The target is a DUF222 domain-containing protein from Actinomycetes.

Target sequence: MDEIDGAAFFGAVLRAVACTRNHNEDRAEYAAGVLAPAARIREFETELGGRTPTRSEAEQVLSWLDTILRTKRTPDEEREHHTGYIARVSGLSLVRADVAA

Starting nanobody, numbered sequentially along the chain: QVQLQESGGGLVQAGGSLRLSCTVSGRTSSIKYLGWFRQAAGKGREFVAAMDWGYGVTYHTDSVKGRFTISKDSAKNTMYLQMNSLKPEDTAVYYCAHSTLLFGFDTAERYKNWGQGTQVTVSS

Predicted structure:
């Protein structure tokens, strides 16, 4: 079975995006680190219009998530927990992405 | 509504380097990501690299990873593709394209507008 459970996938991604560093109380940092990424994921879900993301689309989301969590300095253990869980339940491979200058 | 113009193609010897540019104009606020594709003679378009315009996250196909680097100059609305260690199999017409959709960077159908293409020829 190659199809991803879309609801489980998006739920897990949104939970991971909500992961915030304990000392991040700045409203701007919260908006950039949680609200904006969450909105992007919900926008993508809306673009799909009920269809399940393809494996390639889901792998790109997972790579993006890994990068976003590294950028906001989520502890390695927490980041790997979320990205590892998503990869396992969705049958995906995590490929680390870079951020352009 | 969005216009794209590639430049920087040319003839280069194997092992050499070349930098492509993609300048974007028009209603650029709708852009979610920009991508580079290439098409060798007699073949279909192949994904090369893409950039998430908002977050700057970049993606490269495996055959170019480590050799090609995508970057941007936001002030000039320009994306670059730095191509190092070029091989004859990199010979192709290179196209840039934009998408207003999220994710699916490697699928040509997700891109709305395309540039005219720039030829890259890598000789032995």
């Amino acid at each position: 079975m190659d199809e991803i459970d879309g609801a489980a996938f998006f739920g897990a991604v949104l939970r991971a995006v909500a992961c915030t560093r304990n000392h991040n109380e700045d409203r701007a940092e919260y908006a950039a680190g949680v609200l904006a990424p969450a909105a992007r994921i919900r926008e993508f879900e809306t673009e799909l219009g009920g269809r399940t993301p393809t494996r390639s689309e889901a792998e790109q989301v997972l790579s993006w998530l890994d990068t976003i969590l590294r950028t906001k300095r989520t502890p390695d253990e927490e980041r790997e927990h979320h990205t590892g869980y998503i990869a396992r339940v969705s049958g995906l491979s995590l490929v680390r992405a870079d951020v352009a200058a | 509504q969005v216009q794209l113009q590639e430049s920087g193609g040319g003839l280069v010897q194997a092992g050499g380097s070349l930098r492509l540019s993609c300048t974007v104009s028009g209603r650029t606020s709708s852009i979610k990501y920009l991508g580079w594709f290439r098409q060798a003679a007699g073949k279909g378009r192949e994904f090369v690299a893409a950039m998430d315009w908002g977050y700057g996250v970049t993606y490269h196909t495996d055959s170019v990873k480590g050799r090609f680097t995508i970057s941007k100059d936001s002030a000039k609305n320009t994306m670059y593709l730095q191509m190092n260690s070029l091989k004859p199999e990199d010979t192709a017409v290179y196209y840039c394209a934009h998408s207003t959709l999220l994710f699916g960077f490697d699928t040509a159908e997700r891109y709305k507008n395309w540039g005219q293409g720039t030829q890259v020829t890598v000789s032995s």

Every structure and outcome described here is computed, and none is measured.

The first mutant, p.Lys32Tyr, replaces a nanobody CDR1 lysine that forms a salt bridge with target Glu43. The complex is predicted to bind far less tightly than the starting design, which remains the current lead. No reliable binding geometry emerges, plausibly because neutral tyrosine cannot complement the glutamate's charge.

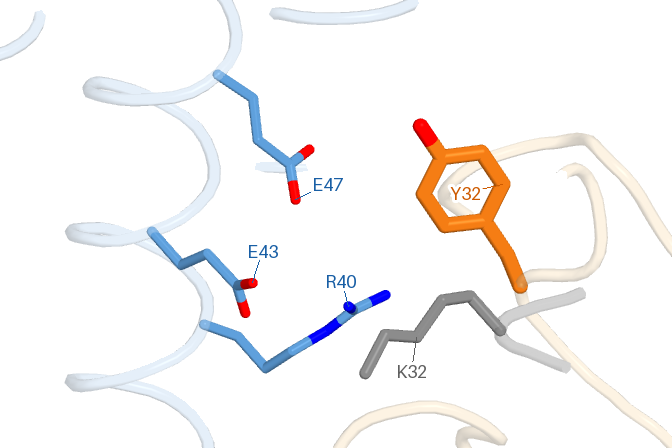
The p.Lys32Tyr edit near target Arg40, Glu43 and Glu47, with the old side chain gray, the new one orange and target residues blue. The close-ups each come from a single predicted structure, whose polar contacts are dashed; the text counts only contacts that most of the models share.

In CDR3, p.Leu101Ile+p.Phe105Ser changes residues that lie against target Glu47 and Gln60, respectively. Predicted affinity is essentially neither gained nor lost, and the lead stands. Isoleucine keeps its contact, while serine only grazes Gln60. The nanobody shifts, gaining backbone hydrogen bonds from CDR3 but losing those from CDR2, changes that may offset each other.

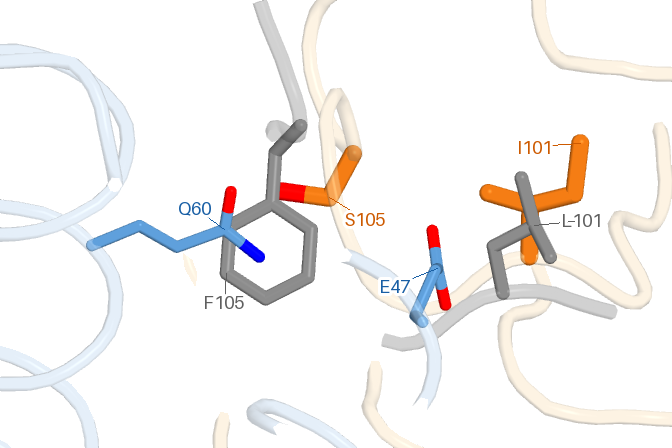
The p.Leu101Ile and p.Phe105Ser edits beside target Glu47 and Gln60.

The p.Leu102Phe mutant enlarges a CDR3 side chain resting on target Arg40, Glu43, Phe44 and Glu47. Modelled binding is about as strong as in the current lead, which is retained. The ring covers the first three residues and the backbone gains a hydrogen bond to target Gln60, but nanobody Lys32 loses its salt bridge. Extra bulk seems to rearrange contacts without net benefit.

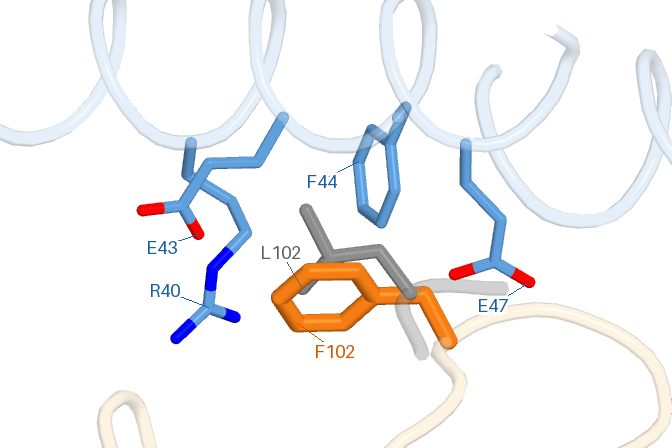
The p.Leu102Phe edit among target Arg40, Glu43, Phe44 and Glu47.

The p.Gly54Ala edit adds a methyl group to a CDR2 residue with no persistent target contact. The complex is expected to bind about as tightly as the current lead, so glycine stays. Alanine also makes no lasting contact, which probably explains the indifference.

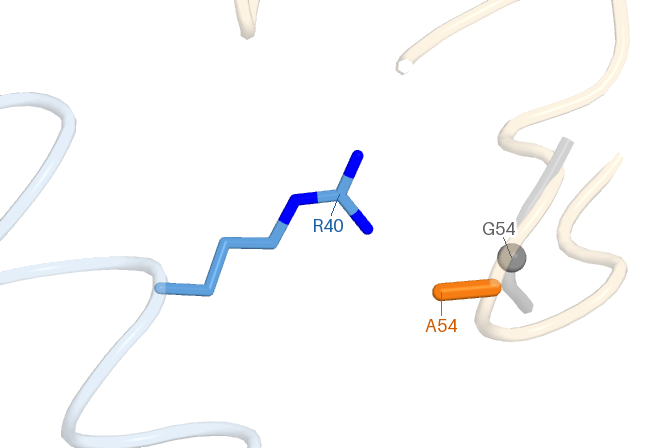
The p.Gly54Ala edit with target Arg40.

Next, p.Asp52Gly+p.Leu101Trp removes a CDR2 aspartate paired with target Arg40 and enlarges the CDR3 residue against target Glu47. Much predicted affinity is lost, and both edits are discarded. The nanobody finds no dependable placement. The missing salt bridge, crowding by tryptophan or both could be responsible.

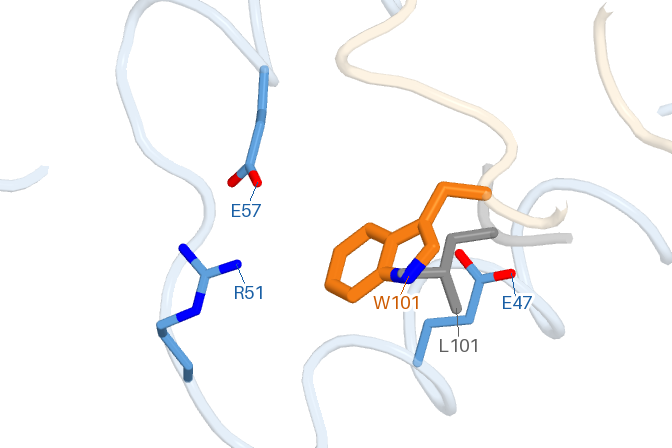
The p.Leu101Trp edit near target Glu47, Arg51 and Glu57.

The p.Leu101Lys+p.Leu102Lys mutant puts positive charges in place of two leucines that touch target Glu47. Modelled binding is roughly as strong as in the current lead, which is kept. Nanobody Lys102 forms a salt bridge with Glu47 and still lies against target Phe44, suggesting that lysine's hydrocarbon stem can stand in for leucine. Nanobody Phe103, however, loses packing against target Gln60 and Trp64, perhaps cancelling any gain.

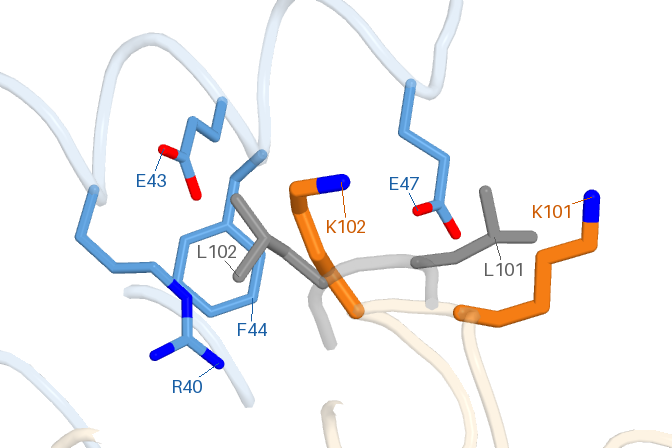
The p.Leu101Lys and p.Leu102Lys edits with target Arg40, Glu43, Phe44 and Glu47.

The p.Phe105Tyr edit adds a hydroxyl to a CDR3 residue that contacts target Gln60 through packing and a backbone hydrogen bond. The complex is predicted to bind more tightly, and this mutant becomes the current lead. Tyrosine makes the same contacts, so they do not explain the gain.

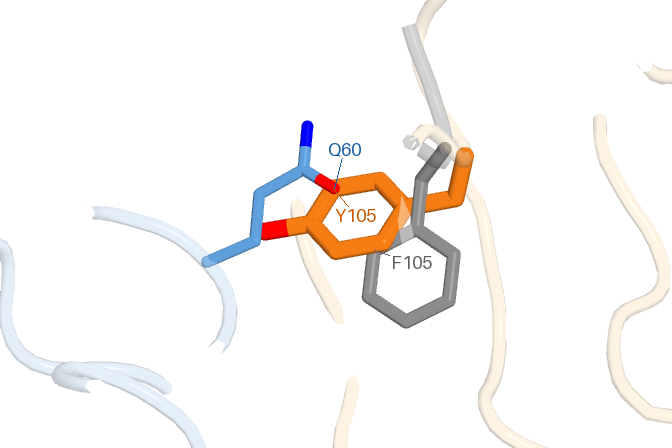
The p.Phe105Tyr edit beside target Gln60.

With p.Phe103Leu, CDR3 gives up a ring nestled against target Phe44, Gln60, Val61 and Trp64. Predicted affinity is gained, and the edit is carried forward. Leucine touches target Phe44, Glu47, Leu48 and Glu57, and its backbone hydrogen-bonds to Glu47. Nanobody Asp52 gains a hydrogen bond to target Trp64, although nanobody Tyr105 and Asp106 lose theirs to the target. A smaller nonpolar side chain may fit better between these helices.

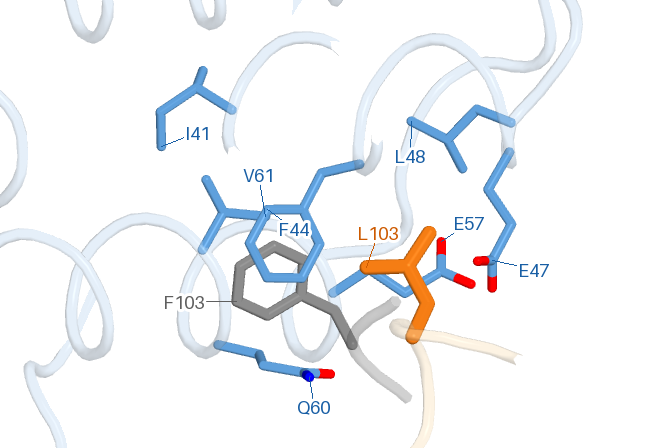
The p.Phe103Leu edit among target Phe44, Glu47, Leu48, Glu57, Gln60 and Val61.

The p.Tyr55Arg mutant replaces a CDR2 tyrosine that lies against target Arg40, Trp64 and Ile68 and hydrogen-bonds to the backbone of target Ala36. Modelled binding is much weaker than in the current lead, so tyrosine stays. No credible complex forms. Losing the ring probably costs packing, and a positive charge beside Arg40 may add repulsion.

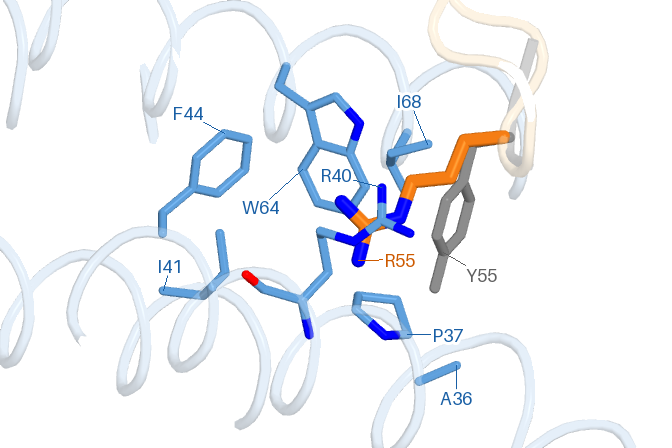
The p.Tyr55Arg edit, overlaid on the earlier pose, near target Ala36, Arg40, Trp64 and Ile68.

In p.Leu102Ile+p.Gly104Asp, both nanobody residues being replaced hydrogen-bond through their backbones to target Gln60, and the leucine also covers target Arg40, Glu43 and Phe44. The complex is expected to bind far less tightly, leaving the lead unchanged. Its geometry is unresolved. Isoleucine's branching or the loss of glycine's flexibility could distort the loop, and aspartate adds negative charge near target Glu57.

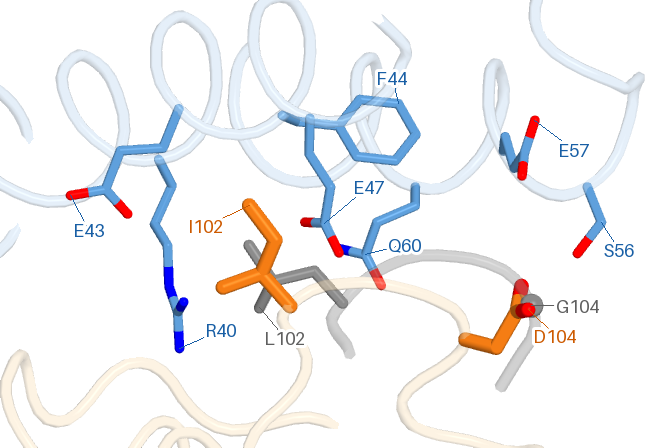
The p.Leu102Ile and p.Gly104Asp edits near target Phe44, Glu47, Glu57 and Gln60.

The p.Leu103Arg edit introduces charge where CDR3 meets target Phe44, Glu47, Leu48 and Glu57. Predicted affinity drops sharply, and leucine is retained. No trustworthy pose results. Despite the glutamates, this site appears to need nonpolar contact with Phe44 and Leu48.

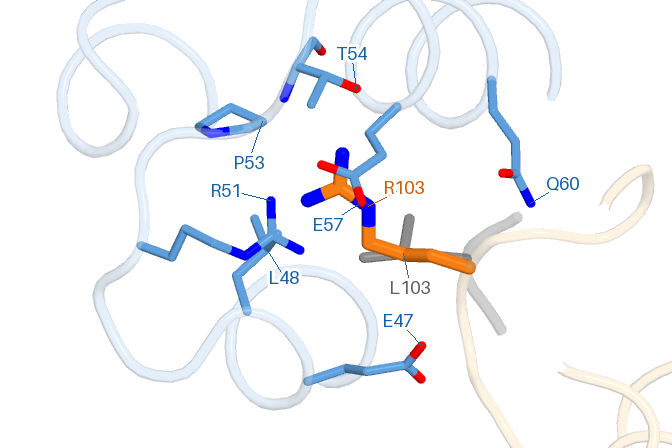
The p.Leu103Arg edit, overlaid on the earlier pose, near target Glu47, Leu48, Arg51 and Glu57.

The p.Tyr55Leu+p.Tyr59Leu mutant removes two CDR2 rings, the first against target Arg40, Trp64 and Ile68 and the second against target Ala97. Modelled binding is far weaker than in the current lead, and neither edit is kept. The nanobody has no well-defined position. This fits a need for tyrosine at nanobody position 55, though the second edit may contribute.

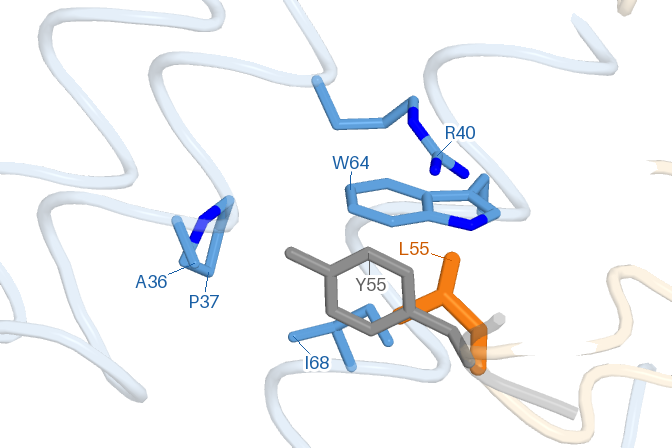
The p.Tyr55Leu edit, overlaid on the earlier pose, near target Arg40, Trp64 and Ile68.

Also in CDR2, p.Thr58Ser+p.Tyr59Trp changes a threonine that hydrogen-bonds to the backbone of target Asp98 and touches target Ala100, along with the tyrosine against target Ala97. The complex is predicted to bind more tightly and becomes the current lead. Serine preserves the hydrogen bonds but loses the Ala100 packing. Tryptophan keeps Ala97, reaches target Gln60 and Trp64, and hydrogen-bonds to target Ser63. Bridging loop and helix may help, although neither edit is tested alone.

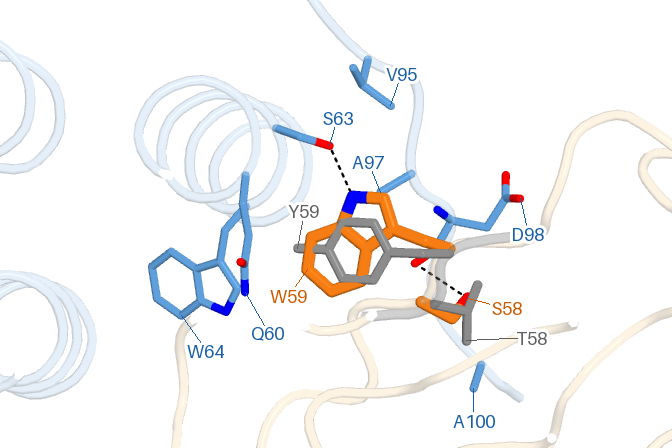
The p.Thr58Ser and p.Tyr59Trp edits with target Gln60, Ser63, Trp64, Ala97, Asp98 and Ala100.

The p.Met51Leu+p.Leu102Met mutant alters a CDR2 residue that just brushes target Ala100 and the CDR3 residue over target Arg40, Glu43 and Phe44. Predicted affinity is gained, and both edits join the lead. Both positions keep their contacts, while nanobody Tyr33 loses a hydrogen bond to target Gln60. Flexible methionine may fit the helix more closely, but the contacts leave the gain unexplained.

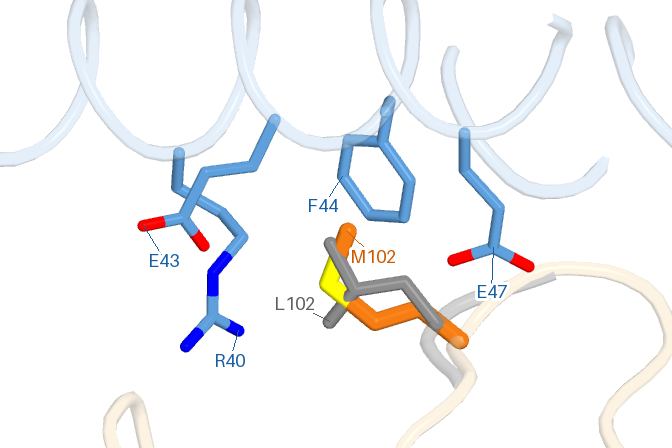
The p.Leu102Met edit against target Arg40, Glu43, Phe44 and Glu47.

The p.Leu103Asn edit substitutes a polar side chain of similar size for the nanobody leucine against target Phe44 and Leu48. Modelled binding is much weaker than in the current lead, which stands. No convincing arrangement is found. As with arginine, burying a polar group here is probably costly.

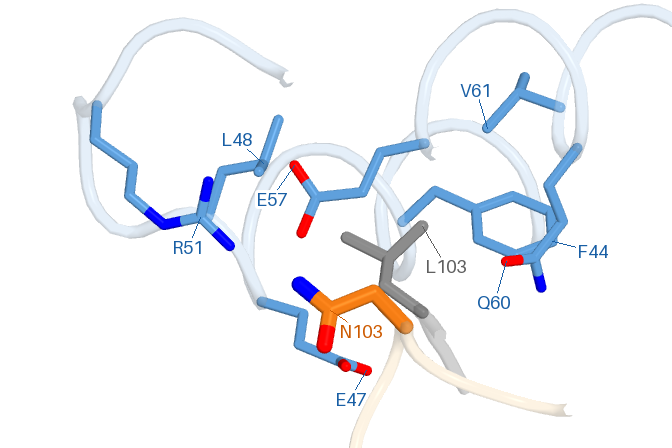
The p.Leu103Asn edit, overlaid on the earlier pose, near target Phe44, Glu47, Leu48 and Glu57.

The p.Ser58Tyr+p.Leu103Arg mutant changes that same leucine and the serine bonded to the backbone of target Asp98. The complex is expected to bind far less tightly, and the lead is retained. Tyrosine lies along target Asp98, Val99 and Ala100 but loses serine's side-chain hydrogen bond. Arginine pairs with target Glu57 yet approaches the like charge of target Arg51, and the nanobody shifts, shedding contacts with target Trp64 and Ile68. Arginine's earlier effect alone suggests it could account for the loss.

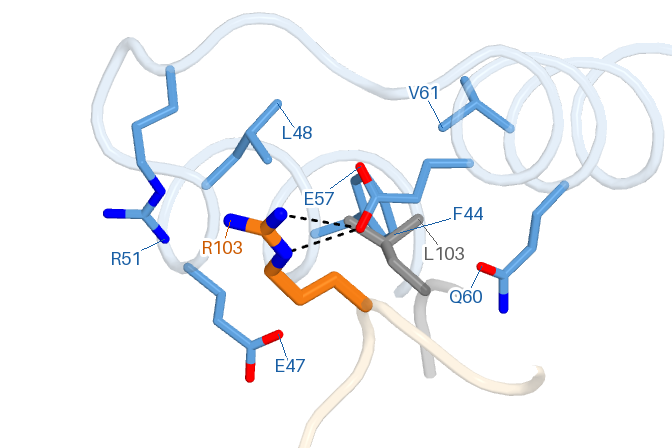
The p.Leu103Arg edit among target Phe44, Leu48, Arg51 and Glu57.

In p.Val57Met+p.Ser58Asp, the nanobody valine against target Trp64 and Thr67 changes together with the serine bonded to target Asp98. Much predicted affinity is lost, and both edits are dropped. Methionine keeps valine's contacts, but aspartate makes no stable ones. Nanobody Gly56 loses its backbone bond to target Ala100, and nanobody Trp59 leaves target Ala97. Repulsion between the aspartates may peel the target loop away, though methionine's part is not isolated.

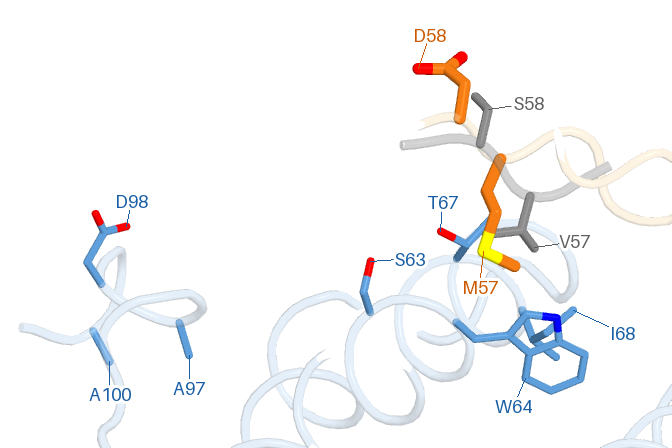
The p.Val57Met and p.Ser58Asp edits near target Trp64, Thr67, Asp98 and Ala100.

The best design is p.Met51Leu+p.Thr58Ser+p.Tyr59Trp+p.Leu102Met+p.Phe103Leu+p.Phe105Tyr. It has a confidently modelled interface and is predicted to bind far more tightly than the starting nanobody.

Final sequence: QVQLQESGGGLVQAGGSLRLSCTVSGRTSSIKYLGWFRQAAGKGREFVAALDWGYGVSWHTDSVKGRFTISKDSAKNTMYLQMNSLKPEDTAVYYCAHSTLMLGYDTAERYKNWGQGTQVTVSS

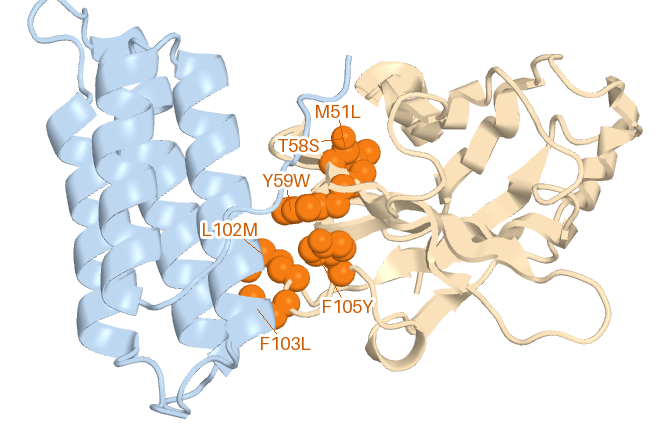
The final complex, with the target pale blue, the nanobody pale orange and side chains that differ from the start as orange spheres.

The predictions favor a nanobody that covers the target's helices with nonpolar side chains while hydrogen-bonding to the backbone of its terminal loop. In CDR3, they favor leucine at 103 against target Phe44 and Leu48, and tyrosine at 105 against target Gln60. Position 102 is more tolerant, with methionine in the best design. In CDR2, they favor tyrosine at 55 against target Arg40, Trp64 and Ile68, and the pairing of serine at 58, bonded to target Asp98, with tryptophan at 59. They also support keeping nanobody Lys32 and Asp52 opposite target Glu43 and Arg40.

The predictions disfavor polar or charged side chains at nanobody position 103 and arginine at 55. Less certainly, because the evidence comes from paired edits, they disfavor aspartate at 58 or 104. A new salt bridge appears to be no substitute for well-fitted nonpolar packing on this target.